# Designing a minibinder against a Nocardia plasmid activator

The target is the plasmid replication, integration and excision activator from Nocardia. Its site is a largely hydrophobic surface of strands, bordered by loops and a short stretch of helix.

Target sequence: MALKDVWFRPEFGEAFPMGLLLMGAVEPMTEFSRDRNAPKRQKVDLDDDGNGTGKRLWKGTVMDPSGMGAKNASFDVTFVADVAPVPSADALSPNVYPVVLEGLQIKPRVVGNGEFKSIGWYIRATGIVGDTSGAKQAPADVPSSRPARDGKAAA

Starting binder, 64 residues: SDEYASIFRFILNFPNATPEQLRIAIRVLQEYIKDETLAPIYRIAFKKFIKIIREELKRKEARQ

Predicted structure:
Amino acid sequence: MALKDVWFRPEFGEAFPMGLLLMGAVEPMTEFSRDRNAPKRQKVDLDDDGNGTGKRLWKGTVMDPSGMGAKNASFDVTFVADVAPVPSADALSPNVYPVVLEGLQIKPRVVGNGEFKSIGWYIRATGIVGDTSGAKQAPADVPSSRPARDGKAAA
Amino acid sequence: SDEYASIFRFILNFPNATPEQLRIAIRVLQEYIKDETLAPIYRIAFKKFIKIIREELKRKEARQ
Repeated sequence: MALKDVWFRPEFGEAFPMGLLLMGAVEPMTEFSRDRNAPKRQKVDLDDDGNGTGKRLWKGTVMDPSGMGAKNASFDVTFVADVAPVPSADALSPNVYPVVLEGLQIKPRVVGNGEFKSIGWYIRATGIVGDTSGAKQAPADVPSSRPARDGKAAA
Repeated sequence: SDEYASIFRFILNFPNATPEQLRIAIRVLQEYIKDETLAPIYRIAFKKFIKIIREELKRKEARQ
């Protein structure tokens, strides 16, 4: 096993002591299609072996205020959730919302080319603290009985 | 910087690492942690990396 394959679960307040700012709205992550007229399908959290939660994948762009002026102060978060997470706090300015991420996970990745390689992160979360939008939406039409997949996710 | 570039690739995929390469990785990570400008997410992760690398180092040294 290599570190590039390991998801770490830090506490949000320790990883981002100045919080994070959500820039704009959380958007669905769609599958690539060569046919521009094909319906766009949202990616789900499943690999080819059926491992994963099966929940939809969403993308939000965030900024860490402590890194202002740095190259990587702004980055993407992948949300694993049935509905698009929505910030609950008042905006600091149009389309800029302070957020606290639920279910934070990070996985290291190598970024850059050639001599300027460094460590970056894949960043996942399951939601935004204080978000009640999922509680008000109608349940997904997908039946709640998906036990076989959950059992394989443990493997 | 050449040492750093080699170590980052190595840190992320160390099953084939020699004990000496693991020791270098620990030293490099410890130096990064001393940098007060290091973002907290890096500091937390690098401390965990050092722990994991030390465990791997112990396993490889026990084989010698």

Binder helix 3 lies across the site, with I41 against target I106 and W121, Y42 against target I119, and F49 among target L3, F8, P108 and W121. Helix 1 reaches target V110 and K117. Residues labelled "target" belong to the target, and all others to the binder.

Nothing here is measured in a lab: both structures and outcomes are computed. Each variant is made from, and compared with, the incumbent, the best design so far.

## L12D and I41L

What follows from an acid in helix 1 and a leucine in helix 3?

Result: The pair is predicted to improve binding and is carried forward. D12 gives up leucine's packing against target V110 and grazes target A2 and K4. L41 retains target I106 and W121 but loses target A15 and F16. Nearby, I11 gains a backbone hydrogen bond with target L3. Either mutation could be responsible.

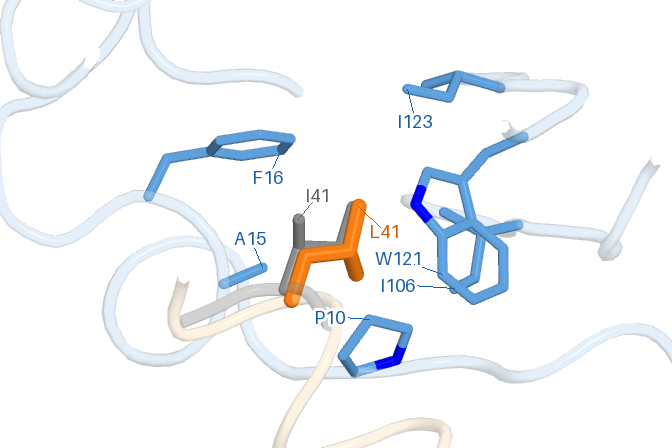
I41L near target A15, I106 and W121, with the old side chain gray, the new one orange and target residues blue. In every panel, a dashed line is a polar contact in that particular model; a bond that most other predictions lack is treated as absent in the text.

## F8Y, I44T and K48E

How does the binder fare with two added hydroxyls and a charge reversal?

Result: By the model it is more likely to bind, and it becomes the incumbent. Y8 keeps the old ring's contact with target K117 and adds target V110. The smaller T44 holds target P10 but loses target E14 and A15, while E48 rests on target F8 as lysine did. The gain belongs to the set, whose members need not all help.

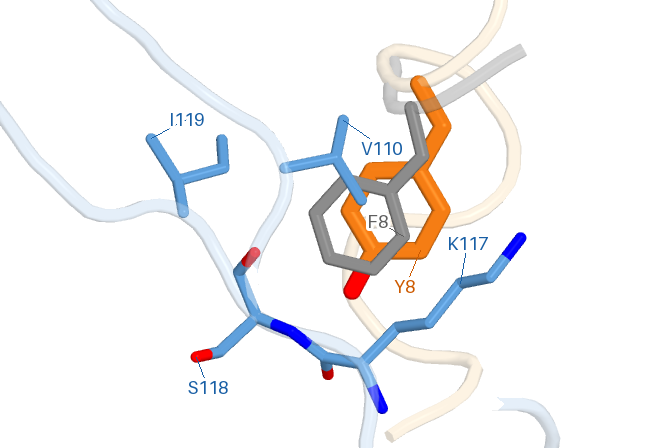
Binder F8Y beside target V110 and K117.

## I11A and F14L

What happens when two hydrophobic side chains in helix 1 shrink?

Result: Predicted binding is severely impaired, and the incumbent stays. I11 had packed against target K4, P108, R109, V110 and I119, and F14 against target M1 and A2. The variant has no reliable placement, so lost packing is only an inferred cause.

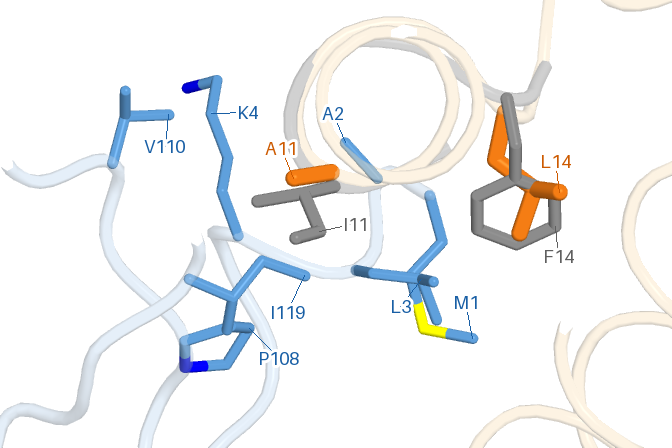
I11A and F14L with target M1, A2, P108 and V110.

## D12T, A39V and F49A

What comes of changing both contacting helices and a loop?

Result: This variant is far less likely to bind, by the model, and is dropped. No dependable pose emerges. D12 had only brushed the target and A39 had no stable contact, whereas F49 sat among target L3, F8, P108 and W121. Removing that ring is the likeliest cause, though it is not isolated.

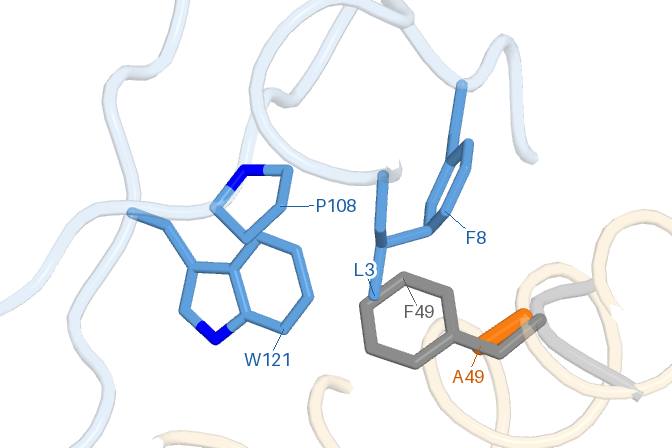
F49A amid target L3, F8, P108 and W121.

## D2M, F14R and T44I

What if isoleucine returns to 44, alongside a new methionine and arginine?

Result: A large improvement in binding is predicted, and all three are kept. I44 regains target E14 and A15, which threonine did not reach. R14 trades phenylalanine's packing for a hydrogen bond to the backbone of target M1. Position 2 has no lasting contact before or after. The pose also shifts, bringing A5 onto target K117 and S118, so credit cannot be divided.

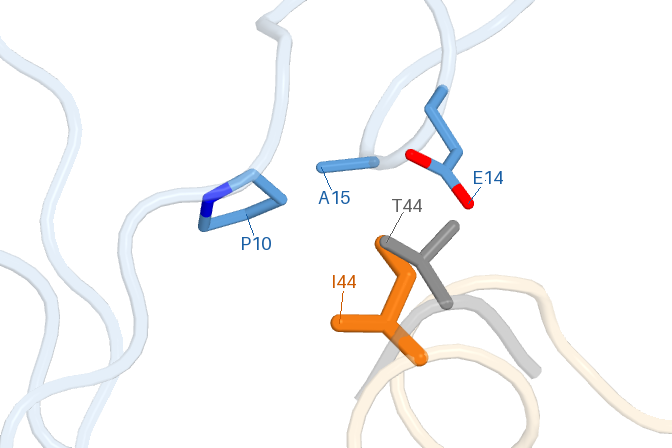
T44I beside target P10, E14 and A15.

## E3Q, I11F and F49M

How does the interface respond to gaining one ring, losing another and dropping a charge?

Result: The mutations are predicted to impair binding greatly and are discarded. The model cannot settle on a complex. E3 had no steady partner, but I11 and F49 both touched target L3, so crowding at 11 or loss of the flat ring at 49 may disturb a shared patch.

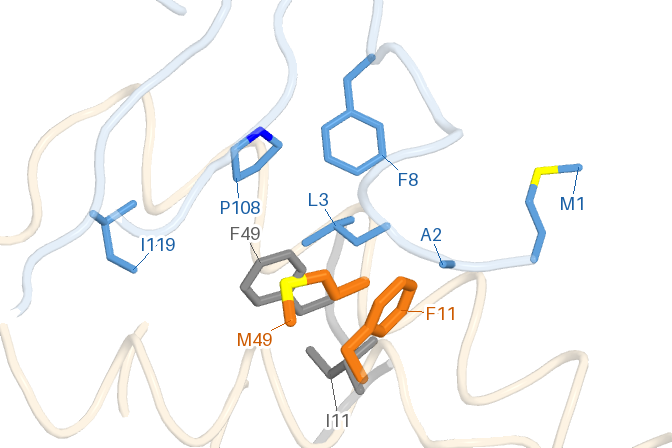
F49M and I11F around target L3, F8 and P108.

## A5V and I11V

What do two valines do in helix 1?

Result: They make the design more likely to bind, by the model, giving a new incumbent. V5 adds target V110 to alanine's contacts with target K117 and S118, and V11 still reaches target L3. M2 picks up target K117, and Y8 gains target I119 while losing a hydrogen bond to target P108. Helix 1 may simply fit more snugly.

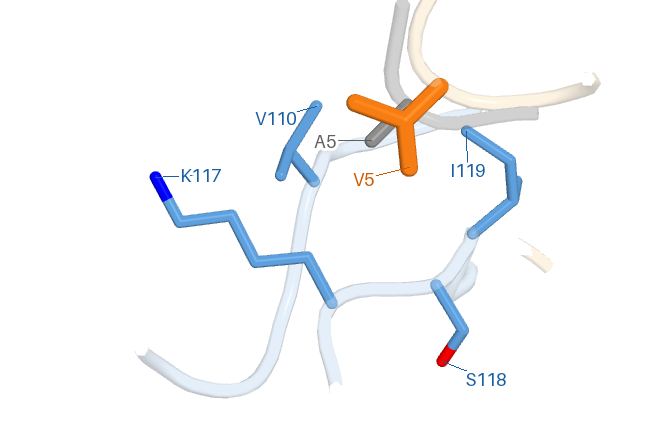
A5V against target V110, K117 and S118.

## D12Q, R14Y and E48K

What is the effect of replacing three charged residues?

Result: Modelled binding falls sharply, so the incumbent stands. D12 and R14 had hydrogen-bonded to the backbones of target L3 and M1, respectively, whereas Q12 and Y14 merely skim that segment. K48 still lies on target F8. The lost bonds are a plausible cause, although the charge reversal may contribute.

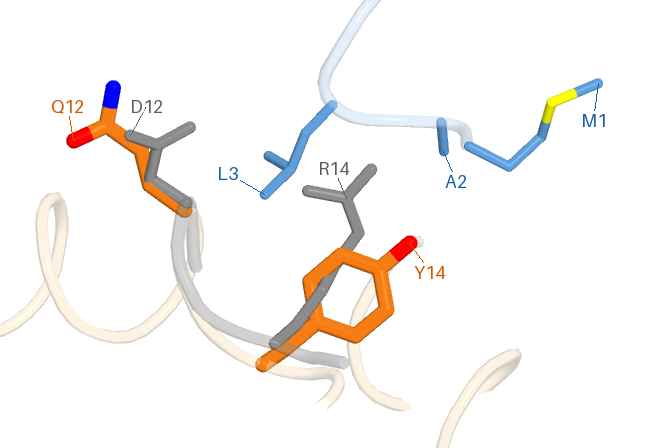
D12Q and R14Y beside target M1, A2 and L3.

## Y42V and I52F

What if helix 3 loses one aromatic ring and gains another farther along?

Result: The exchange is predicted to impair binding and is not kept. V42 loses tyrosine's packing and its hydrogen bond to the backbone of target I119, and scarcely reaches target W121. F52 adds target L3 and V6 to the existing contact with target F8. More contacts need not mean a better fit, and either change could be at fault.

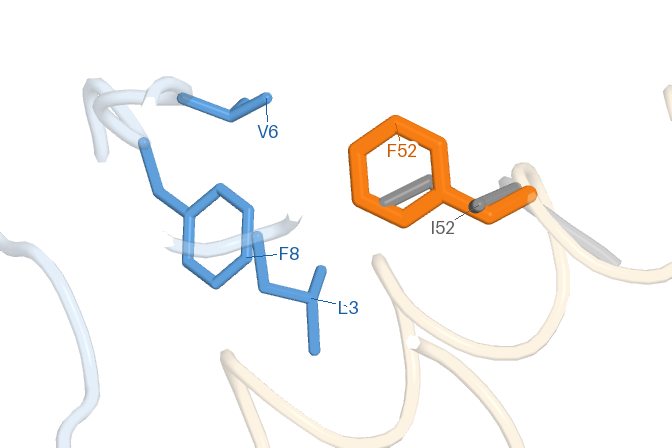
I52F near target L3, V6 and F8.

## V5A and F49W

How does a smaller residue at 5 combine with a larger ring at 49?

Result: Binding becomes less likely, by the model, and the incumbent remains. A5 loses target S118. W49, despite its size, keeps target P108 but loses target L3 and F8, suggesting that the indole cannot sit as phenylalanine does.

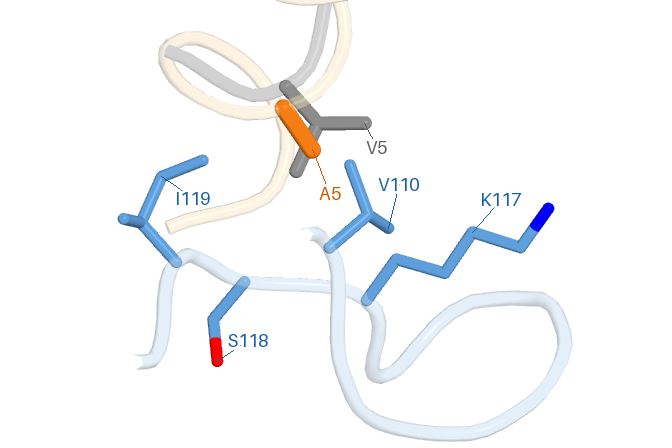
V5A beside target V110, K117 and S118.

## S1D, Y8D and E48D

What do three aspartates do?

Result: They are predicted to impair binding heavily and are rejected. Y8 had spanned target L3, P108, R109, V110 and I119. In a shifted pose, D8 keeps only target V110 of these and forms a salt bridge with target K117. D1 loses serine's faint contacts, and D48 stays on target F8. The salt bridge apparently cannot make up for the lost packing.

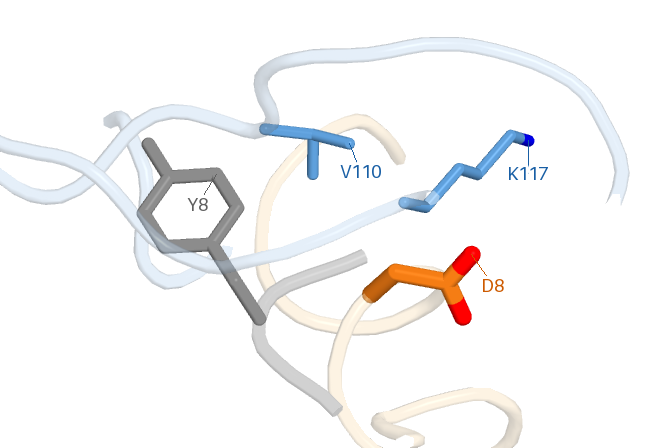
Y8D with target V110 and K117, the old binder laid onto the new pose.

## V11Y, I44N and F49L

What follows when three hydrophobic contacts change size or polarity?

Result: The model finds binding much less likely, and nothing is carried forward. There is no trustworthy pose to inspect. Tyrosine may crowd target L3 where valine fitted, asparagine may poorly replace isoleucine against target P10, A15 and I106, and leucine removes the ring beside target F8.

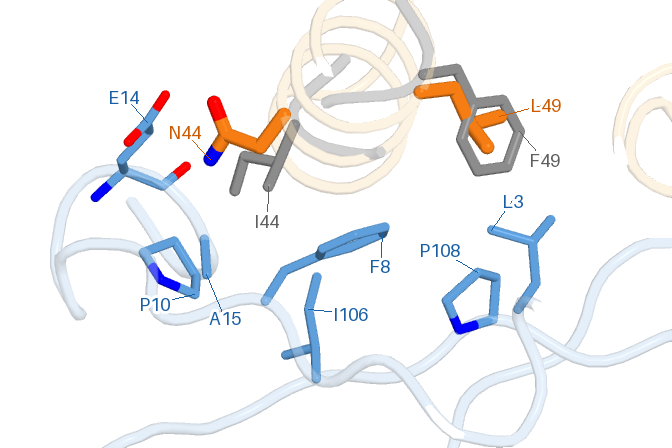
I44N and F49L near target F8, P10 and I106, the variant laid onto the incumbent's pose.

## M2L, A45L and F49L

How do three leucines fare?

Result: Predicted binding is impaired, leaving the incumbent in place. Position 2 moves from target K117 to target E115. L45 adds target P108 and I119 to alanine's contacts, but L49 loses target F8 and P108 and hardly meets target L3. Bulk at 45 seems no substitute for the ring at 49.

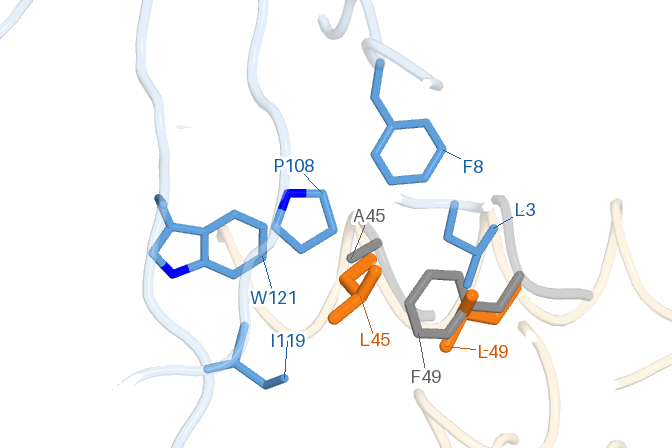
A45L and F49L among target L3, F8, P108 and W121.

## V5A, Y8R and F49Y

What happens with alanine at 5, arginine at 8 and tyrosine at 49?

Result: This design is far less likely to bind, by the model, and is set aside. Its placement is too uncertain to show new contacts. R8 may suit tyrosine's mostly nonpolar patch poorly, especially with positive target R109 and K117 nearby, but the other two mutations also alter packing residues.

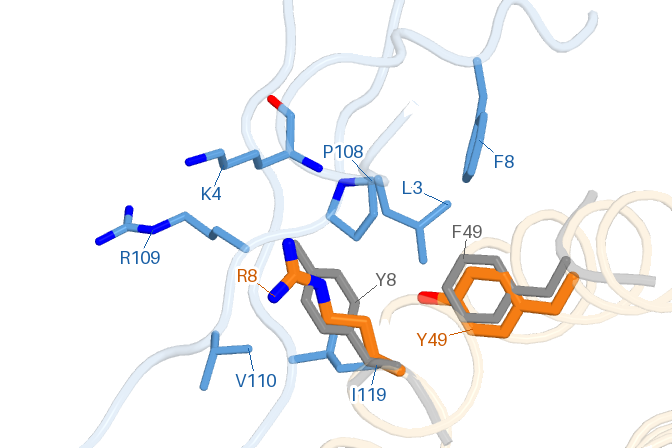
Y8R and F49Y with target L3, F8, R109 and V110.

## S1N, M2N and E55A

What comes of changes toward the binder's two ends?

Result: Predicted binding is essentially unchanged, and the incumbent is retained. N1 brushes target K117 and S118 as serine did, and N2 reduces methionine's packing on target K117 to a glancing touch. Position 55 has no steady contact either way. These positions appear peripheral.

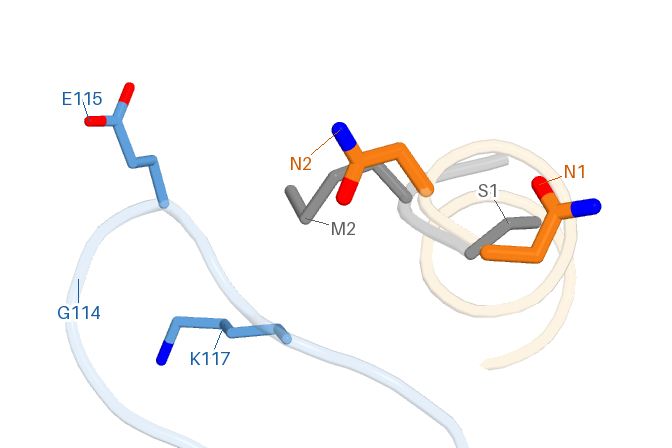
M2N and S1N near target E115 and K117.

## D12L and E48Y

What if two acids give way to larger, uncharged side chains?

Result: A steep loss of binding is predicted, and neither is adopted. L12 loses aspartate's hydrogen bond to the backbone of target L3, and R14's bond to target M1 goes too. Y48 adds target V6, but F49 loses target F8. Either disruption could explain the decline.

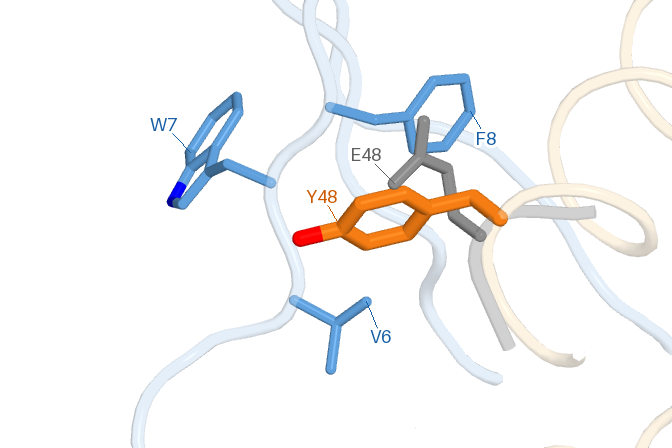
E48Y beside target V6, W7 and F8.

## Y42D and F49Y

How does the design respond to aspartate at 42 and tyrosine at 49?

Result: By the model it is about as likely to bind, so the incumbent stays. D42 loses the hydrogen bond to target I119 and only grazes target W121. Y49 keeps target F8 but loses target L3 and P108. A new salt bridge between K47 and target E14 may compensate, though the contacts do not fully explain this tolerance.

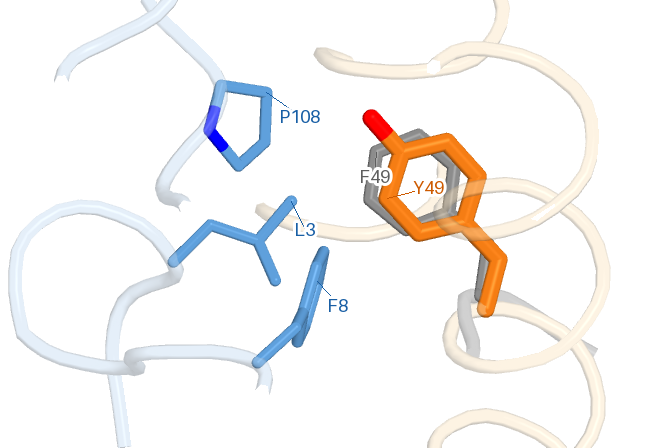
F49Y near target L3, F8 and P108.

## A45L, E48Q and I52R

What happens when three residues facing target F8 change together?

Result: They are predicted to impair binding badly and are dropped. L45 again spreads onto target P108 and I119, and Q48 keeps target F8, but R52 only skims the ring that isoleucine packed against. R14 also loses its hydrogen bond to target M1. Charge at this hydrophobic edge, or crowding at 45, may be responsible.

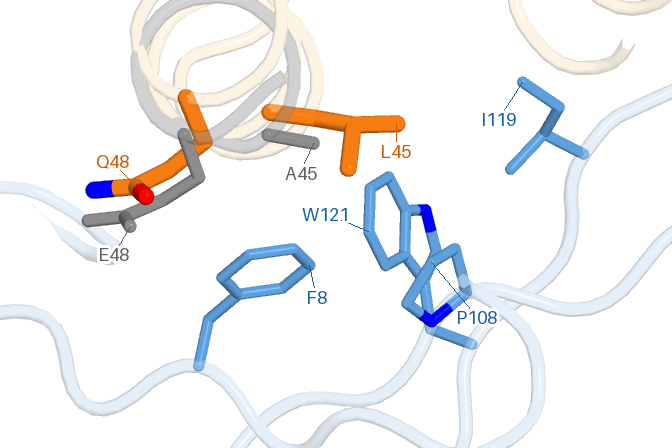
A45L and E48Q with target F8, P108, I119 and W121.

## P40E and I52E

What do two glutamates do along helix 3?

Result: Binding is much less likely, by the model, and the incumbent holds. E40 keeps target P17 but loses proline's contact with target A15. E52 leaves target F8 and just grazes target V6. Carboxylates probably suit these nonpolar partners poorly.

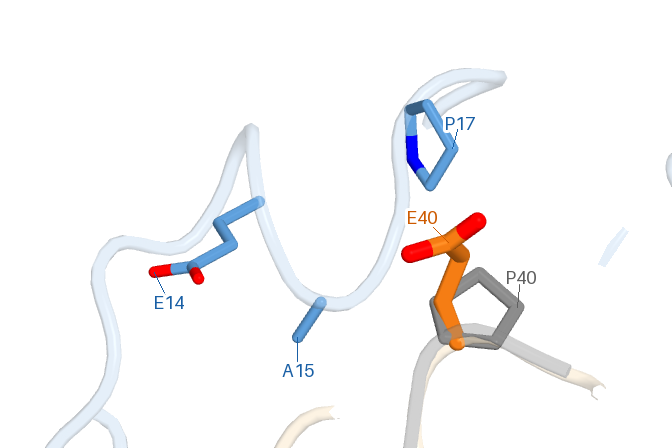
P40E beside target E14, A15 and P17.

## The resulting design

The best design is the incumbent established by A5V and I11V. It carries D2M, A5V, F8Y, I11V, L12D, F14R, I41L and K48E, has a confidently modelled interface, and is predicted to be far more likely to bind than the start.

Final sequence: SMEYVSIYRFVDNRPNATPEQLRIAIRVLQEYIKDETLAPLYRIAFKEFIKIIREELKRKEARQ

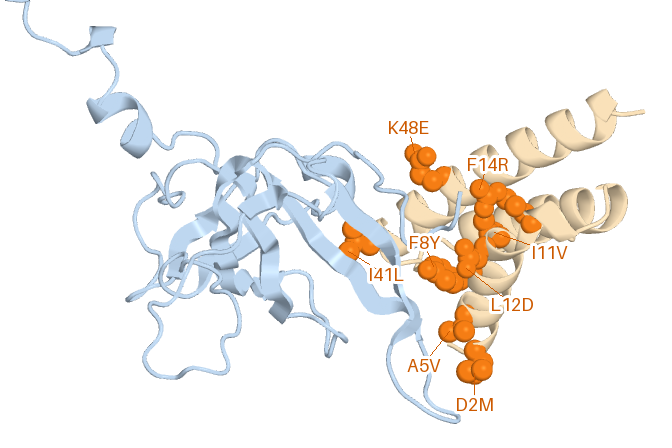
The final complex, with the target pale blue, the binder pale orange and side chains that differ from the start as orange spheres.

## What this target wants

The predictions favor two helices presenting a closely fitted hydrophobic face, although grouped mutations make each preference an inference. On helix 3, they favor aliphatic L41 and I44 over target A15 and I106, a small A45 against target W121, and nonpolar P40 and I52 at the ends. Position 49 suits phenylalanine beside target F8, with tyrosine tolerated in one combination. Y42's hydrogen bond appears dispensable in that same combination.

On helix 1, they favor valine at 5, an aromatic Y8 across target P108 to V110, and valine or isoleucine at 11. D12 and R14 supply hydrogen bonds to the target's N-terminal backbone, while positions 1, 2 and 55 seem more forgiving.

The predictions disfavor combinations that put charge at 8 or 52, alanine or a ring at 11, leucine at 45, or tryptophan or a nonaromatic residue at 49, as well as those that give up the hydrogen bonds at 12 and 14.